# Variants of a minibinder against bacterial cytidine deaminase

The starting design was an 81-residue minibinder that laid its first strand alongside a strand of its target, a bacterial cytidine deaminase.

Target sequence: MKSINGKSLIRHALSAMKQAYAPYSRFRVGAAVLTGDGTVFTGCNVENASYGLTTCAERVAIQTAVAHGCRTIQAIAVVAPGNSPPTPCGACRQVLAEFATPETPVFMASARRPRVISMSTLGNLFPLQFDLPTTRKE

Starting binder sequence: QSERERRFQERAFENAARAVERYLRRNGIDADFIILNQFQEGGLVPAHVFREEGDGFRLLVAFRFRARPDATLDTLEIRRF

Folding the sequences together gives this model.
């Protein structure tokens, strides 16, 4: 198993969650991405009174990475309050797919129980309508 | 992924997390974090328990669970390291 440190990435996401601007939902989300050169970028949700202008934590993290010249995502972590680990929102699926592969690990944890980490891959969480060239077909 | 399938997966993961935590407590294993893989083919739910050491981590216990249709678990294997 390649040693992508999901615990470390979750820790970064937890720290980012503290900065969330969520006055309308009161639901804070943190995210972290590991880029191809080993750099971690974080994000948190930034809400707006106009719903179309709200930006999710995953998107902030990814767009921050791209703005710093890093376009390959090796892993992503997402954390939120609640009893169960969050799943990245469907809107972020297309954003993630632009810079990651179906094999890219996705780490998810509840802020209430951060040491229990749910892991999947981007392809498992967000199956596309058509196959990507590198999808895991049987 | 249907809402029914999502709820099943959440319940199975919750059951797996509880089973792992119970095992750690019962066996006196001091662990730093647990990774539960989402379902693999056949309803498998692998779990790995780690302790942080220096810049890395050490695998302490590995589990293989299989989720039944009601989200309860069969424990197929537990391996200590």
């Amino acid at each position: 198993m390649k040693s992508i440190n999901g615990k470390s990435l979750i820790r970064h996401a937890l720290s980012a969650m503290k900065q969330a601007y969520a006055p309308y939902s009161r639901f804070r989300v943190g995210a972290a991405v590991l880029t191809g050169d080993g750099t971690v970028f974080t994000g948190c949700n930034v809400e707006n009174a106009s719903y179309g202008l709200t930006t999710c934590a995953e998107r902030v993290a990814i767009q921050t990475a791209v703005a710093h010249g890093c376009r390959t995502i090796q892993a992503i972590a997402v954390v939120a309050p609640g009893n169960s680990p969050p799943t990245p929102c469907g809107a972020c699926r297309q954003v993630l797919a632009e810079f990651a592969t179906p094999e890219t690990p996705v780490f998810m944890a509840s802020a209430r129980r951060p040491r229990v980490i749910s892991m999947s891959t981007l392809g498992n969480l967000f199956p596309l309508q058509f196959d990507l060239p590198t999808t895991r077909k049987e | 992924q249907s809402e029914r399938e999502r709820r099943f997966q959440e319940r199975a993961f919750e059951n797996a997390a509880r089973a792992v935590e119970r095992y750690l407590r019962r066996n006196g294993i001091d662990a730093d974090f647990i990774i539960l893989n989402q379902f693999q083919e056949g309803g498998l739910v692998p779990a790995h328990v780690f302790r942080e050491e220096g810049d890395g981590f050490r695998l302490l216990v590995a589990f293989r669970f299989r989720a039944r249709p009601d989200a309860t678990l069969d424990t197929l294997e537990i391996r200590r390291f």

Binder Ile34, Leu36 and Gln38 formed backbone hydrogen bonds along target Arg115, Ile117 and Met119. Around this pairing, binder Phe33 rested on target Lys7, Arg115 and Ile117, and binder Ile35 covered target Phe107, Ile117 and Met119. Binder Glu21 and Glu52 made salt bridges with target Arg115 and Arg11, respectively.

All structures here were modelled, and each effect on binding was a computed judgment of the interface, not a measurement. Every substitution was made in the binder, and each candidate was compared with the current lead, initially the starting design.

1. The substitution p.Phe57Gln replaced a ring in the third strand that lay against target Asn5. Predicted affinity increased, and this candidate became the current lead. Gln57 only grazed target Ser3, Ile4, Asn5 and Gly6. A polar amide may have suited this largely polar stretch better than an aromatic ring, although no firm new contact explained the gain.

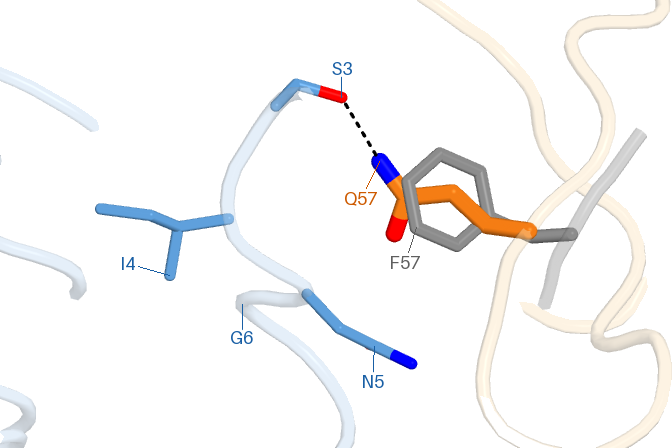
Binder p.Phe57Gln beside target Ser3, Ile4, Asn5 and Gly6, with the old side chain gray, the new one orange and target residues blue. The close-ups each come from a single predicted structure, whose polar contacts are dashed; the text follows the consensus of the predictions, so the two can differ.

2. In the second strand, p.Glu52Asp shortened the acid that paired with target Arg11. The change was computed to be unfavorable. Asp52 paired with target Lys7 instead, and binder Gln57 gained a hydrogen bond to target Asn5. Aspartate probably lacked the reach for the arginine, and the new interactions apparently did not compensate.

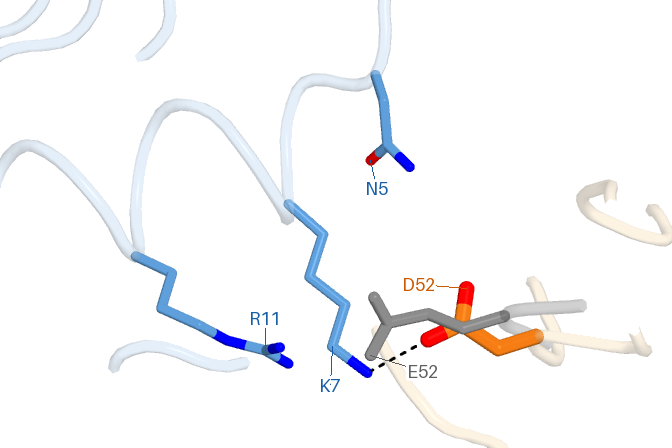
Binder p.Glu52Asp with target Asn5, Lys7 and Arg11.

3. The next candidate carried p.Arg6Tyr, at a first-helix position with no lasting target contact. Predicted binding was essentially unchanged, and the lead stayed. Tyr6 also failed to engage the target, while binder Phe13 lost its packing against target Val116 at no evident cost.

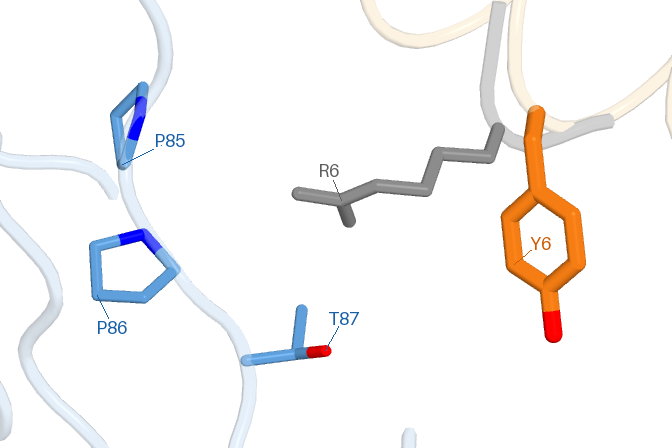
Binder p.Arg6Tyr with target Pro85, Pro86 and Thr87.

4. At the same site, p.Arg6Phe exchanged the unengaged arginine for a nonpolar ring. Predicted affinity held level, and Arg6 was retained. Phe6 found no steady partner either, suggesting that this position lay outside the working interface.

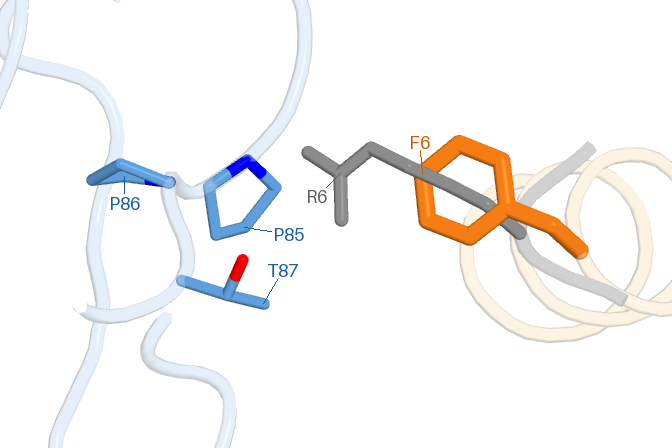
Binder p.Arg6Phe with target Pro85, Pro86 and Thr87.

5. Farther along the helix, p.Leu24Val shortened a side chain that just brushed target Arg115. The substitution was computed to be neutral and was not kept. Val24 had no persistent target contact. Elsewhere, the backbone of binder Asp55 gained a hydrogen bond to target Asn5, and binder Leu36 stopped packing against target Val116. The light touch of Leu24 had probably contributed little.

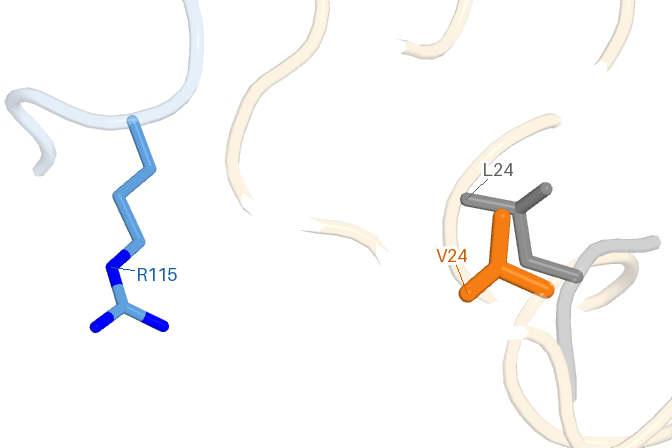
Binder p.Leu24Val with target Arg115.

6. With p.Glu52Gln, the partner of target Arg11 kept its length but lost its charge. Predicted binding was weaker. Gln52 made no salt bridge and only skimmed target Asn5 and Lys7. Taken with the aspartate candidate, this suggested that the position needed both negative charge and reach.

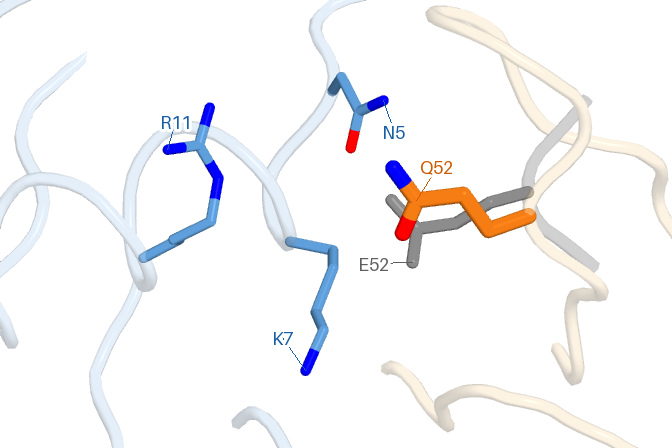
Binder p.Glu52Gln with target Asn5, Lys7 and Arg11.

7. The substitution p.Phe13Ile replaced a first-helix ring that, in the current lead, rested on target Pro85, Val116 and Ser118. The result was a predicted loss. Ile13 kept only marginal contact with target Ser118. Packing also disappeared between binder Glu10 and target Ser84, and between binder Leu36 and target Val116. The shorter, branched side chain probably could not span the target's loop and strand as the ring had.

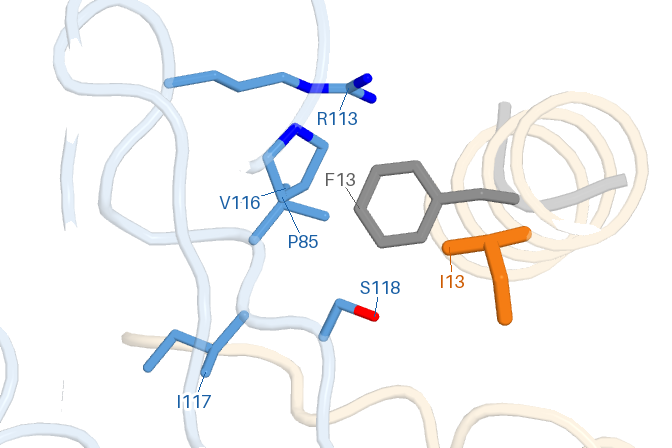
Binder p.Phe13Ile with target Pro85, Arg113, Val116, Ile117 and Ser118.

8. In the loop before the first strand, p.Ala31Ile enlarged a residue whose backbone hydrogen-bonded to target Arg115. Predicted affinity decreased. Ile31 preserved that bond and binder Asp32 added a backbone bond to the same arginine, but binder Gln38 lost a hydrogen bond to target Ser118. The contacts gave no clear explanation, though a bulky, branched residue may have strained the loop.

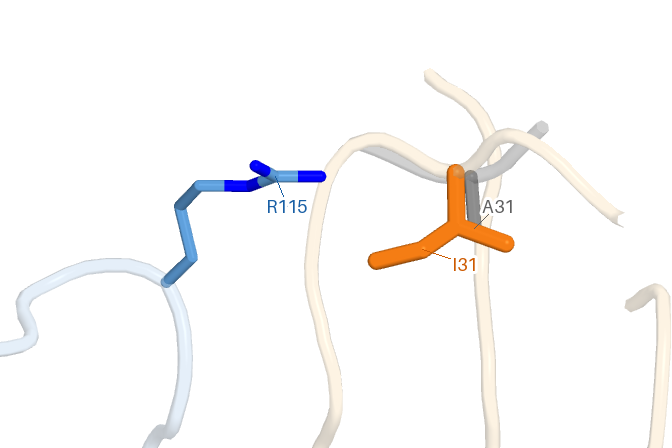
Binder p.Ala31Ile with target Arg115.

9. The candidate bearing p.Glu52Trp put a large aromatic group in place of the acid bridging to target Arg11. Predicted binding was much weaker. Trp52 lay against target Asn5, and binder Ile35 gained packing with target Ile117, but the salt bridge was gone. All three replacements of Glu52 had lost that pairing, and tryptophan's bulk in polar surroundings may have deepened the penalty.

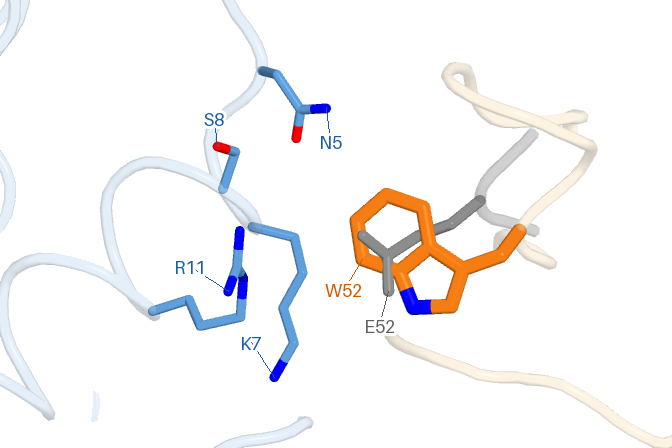
Binder p.Glu52Trp with target Asn5, Lys7, Ser8 and Arg11.

10. In the first strand, p.Leu36Met altered a residue that packed against target Val116 and shared backbone hydrogen bonds with target Ile117 and Met119. Predicted affinity scarcely moved, so the lead stood. Met36 kept the backbone bonds without the packing, which suggested that this particular side-chain contact was dispensable.

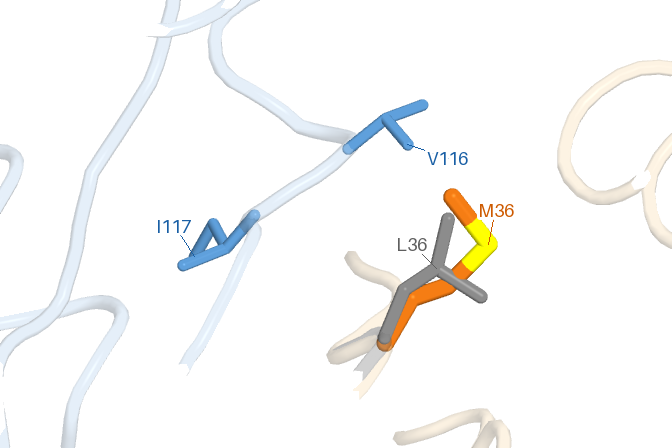
Binder p.Leu36Met with target Val116 and Ile117.

11. The loop substitution p.Gln38Ile replaced a residue that hydrogen-bonded to target Ser118, paired with the backbone of target Met119 and leaned on target Ser120. It was computed to be neutral and was not adopted. Ile38 only brushed target Ser118 and Met119, while binder Phe39 settled against target Ser120 and Leu125. The neighbor's new packing may have offset the lost polar bonds.

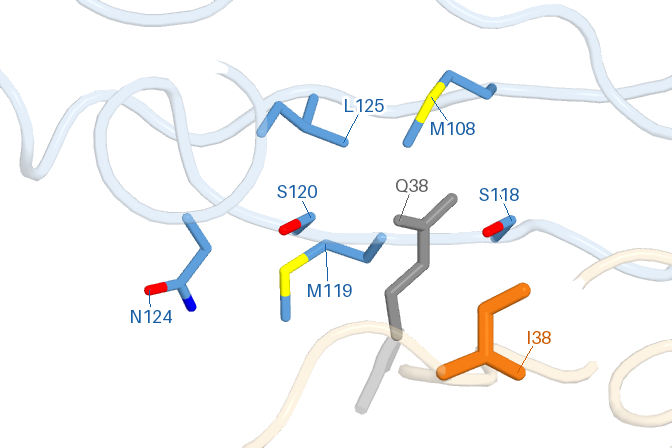
Binder p.Gln38Ile with target Met108, Ser118, Met119, Ser120, Asn124 and Leu125.

12. With p.Asn37Leu, a first-strand residue in faint contact with target Met119 became hydrophobic. This was computed to be unfavorable. Leu37 touched the same methionine just as faintly, so the contacts did not account for the result.

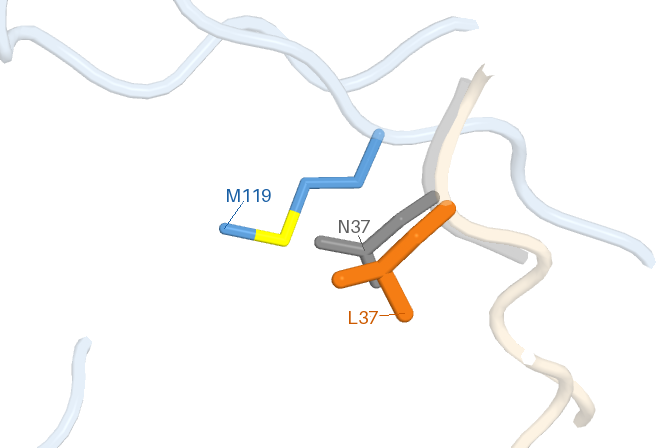
Binder p.Asn37Leu with target Met119.

13. In the third strand, p.Gly56Tyr added a ring where glycine had lightly touched target Asn5. A predicted loss followed. Tyr56 made no steady target contact, although hydrogen bonds appeared from the backbone of binder Asp32 to target Arg115 and from binder Gln57 to target Asn5. The cost may have arisen within the binder, since glycine next to a turn permits backbone angles that other residues resist.

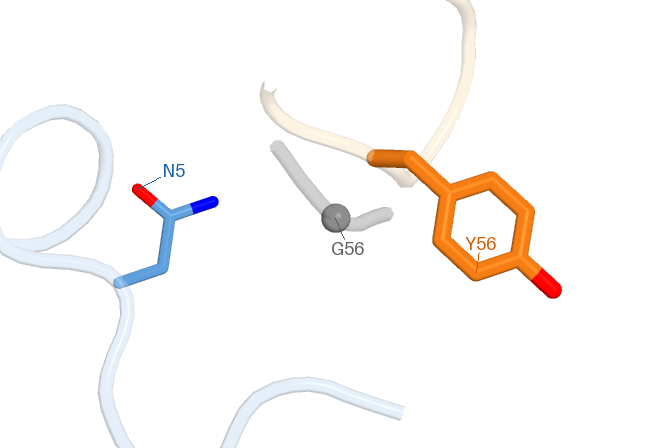
Binder p.Gly56Tyr with target Asn5.

14. The adjacent substitution p.Asp55Arg reversed the charge of a loop residue that grazed target Asn5. Predicted binding remained about the same, and Asp55 stayed in the lead. Arg55 made the same glancing contact, suggesting that charge mattered little at this edge.

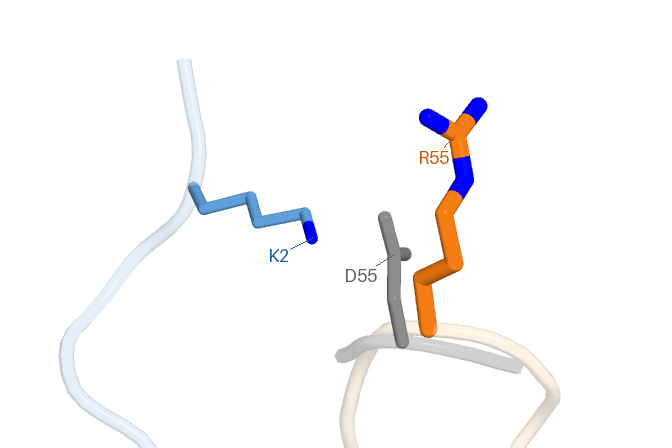
Binder p.Asp55Arg with target Lys2.

15. The substitution p.Leu36Ile moved the branch point of the side chain that rested on target Val116, at a residue backbone-paired with target Ile117 and Met119. It was computed to be favorable, and the candidate, which also carried Gln57, became the current lead. Ile36 kept the backbone bonds but not the packing. Binder Phe13 gained contact with target Ile117, while binder Gln38 lost its hydrogen bond to target Ser118. Branching at the beta carbon favors an extended backbone, so isoleucine may have steadied the paired strand while keeping it hydrophobic.

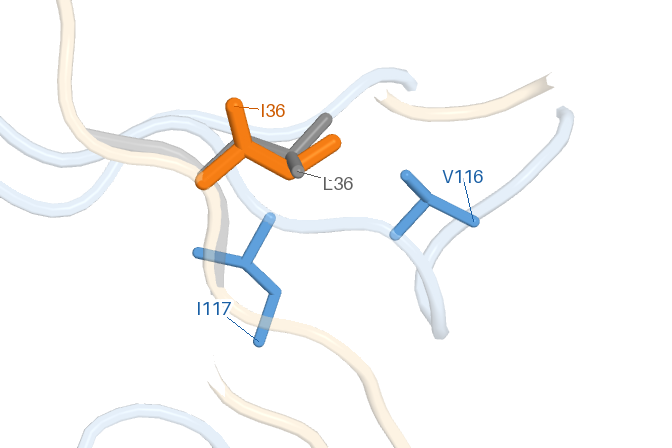
Binder p.Leu36Ile with target Val116 and Ile117.

16. On the first helix, p.Glu10Arg reversed the charge of a residue lying against target Ser84. There was no appreciable predicted gain or loss, and Glu10 was kept. Arg10 lay against the same serine, so the contact probably relied more on a long side chain than on its charge.

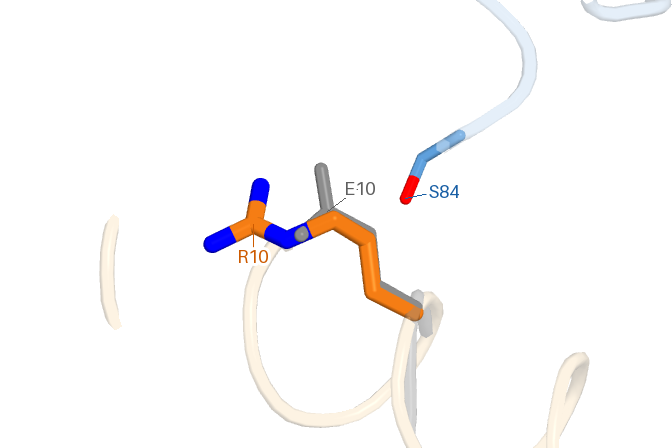
Binder p.Glu10Arg with target Ser84.

17. One helical turn away, p.Glu14Lys replaced an acid that formed a salt bridge with target Arg113 in the current lead. Predicted affinity was little altered, and the lead stood. Lys14 lost the bridge and only skimmed target Ser84. This ion pair apparently mattered less than that of binder Glu52, perhaps because water competed more readily for it.

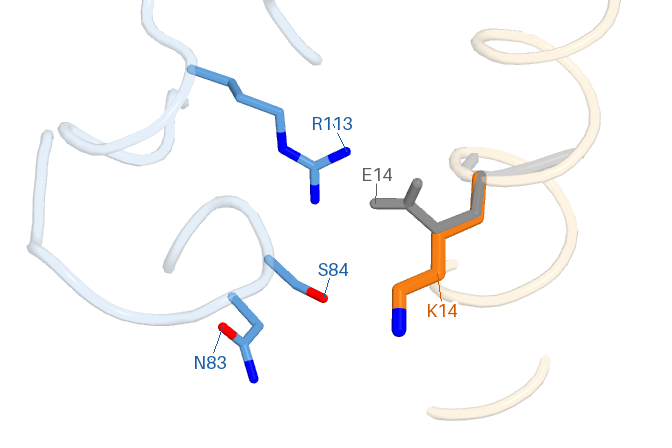
Binder p.Glu14Lys with target Asn83, Ser84 and Arg113.

18. With p.Ile36Thr, a smaller, polar residue took the position backbone-paired with target Ile117 and Met119. Predicted affinity decreased sharply. Thr36 preserved those bonds, and binder Gln38 regained its hydrogen bond to target Ser118, so the contacts alone did not explain the drop. Threonine is also beta-branched, yet leucine, methionine and isoleucine all fared better. Hydrophobic bulk therefore seemed the main requirement, with branching helpful only alongside it.

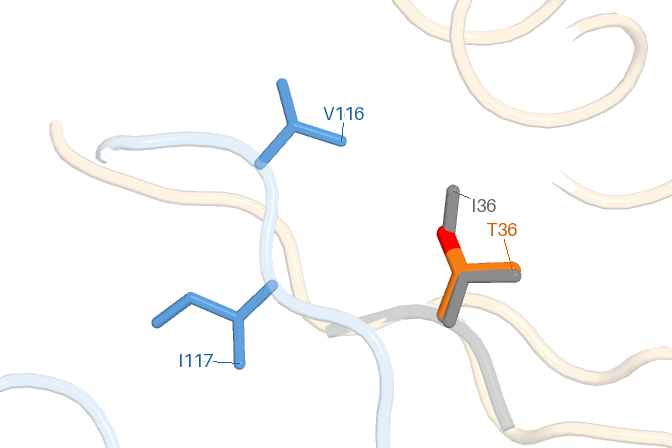
Binder p.Ile36Thr with target Val116 and Ile117.

19. The substitution p.Phe39Tyr added a hydroxyl to a loop residue that had no stable target contact in the current lead. It was computed to be neutral and was not carried forward. Tyr39 likewise stayed clear of the target, presumably leaving the hydroxyl without a partner there.

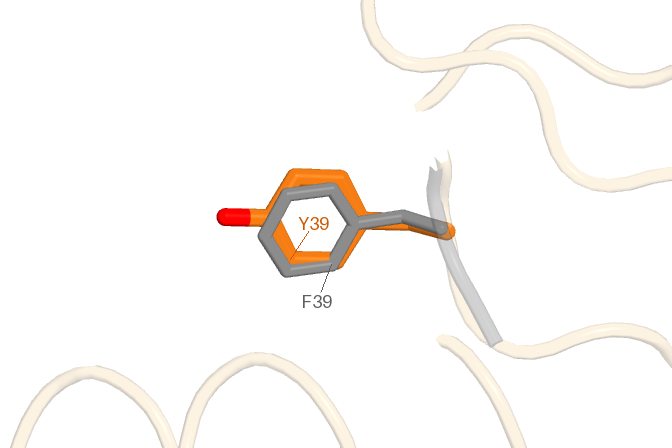
Binder p.Phe39Tyr, with no target residue near enough to be drawn.

The best design overall was candidate 15, which combined p.Phe57Gln and p.Leu36Ile. Its predicted binding was far stronger than that of the starting design, and its interface was modelled with confidence.

Final binder sequence: QSERERRFQERAFENAARAVERYLRRNGIDADFIIINQFQEGGLVPAHVFREEGDGQRLLVAFRFRARPDATLDTLEIRRF

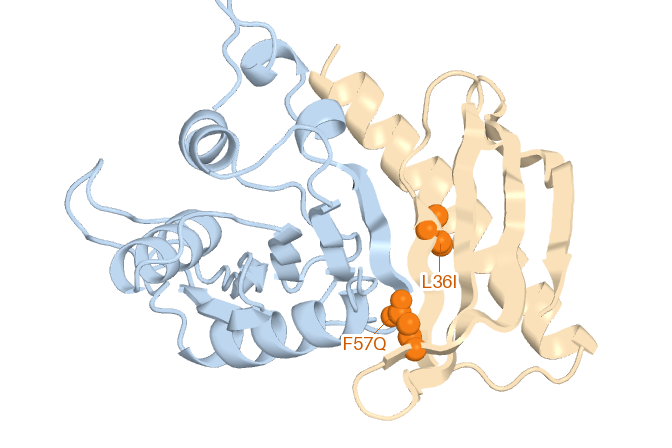
The whole final complex, with the target pale blue, the binder pale orange and the side chains from p.Phe57Gln and p.Leu36Ile as orange spheres.

Against this target, the predictions favored a binder that paired its backbone with target Arg115, Ile117 and Met119 through positions 34, 36 and 38. Hydrophobic side chains surrounded that pairing, with binder Phe33 on target Lys7 and Arg115, binder Ile34 on target Val116, and binder Ile35 on target Phe107, Ile117 and Met119, although these three were never varied. Among the binder positions tested, the predictions preferred a hydrophobic, beta-branched isoleucine at 36, an aromatic ring at 13 spanning target Pro85 and the nearby strand, a glutamate at 52 reaching target Arg11, and polar glutamine over phenylalanine at 57.

Binder positions 6, 10, 14, 24, 38, 39 and 55 tolerated the substitutions tried, without predicted benefit. The predictions argued most strongly against threonine at 36 and tryptophan at 52. They also disfavored shortening or neutralizing binder Glu52, trading the ring at 13 for isoleucine, and placing bulky, largely nonpolar side chains at binder Ala31, Asn37 or Gly56.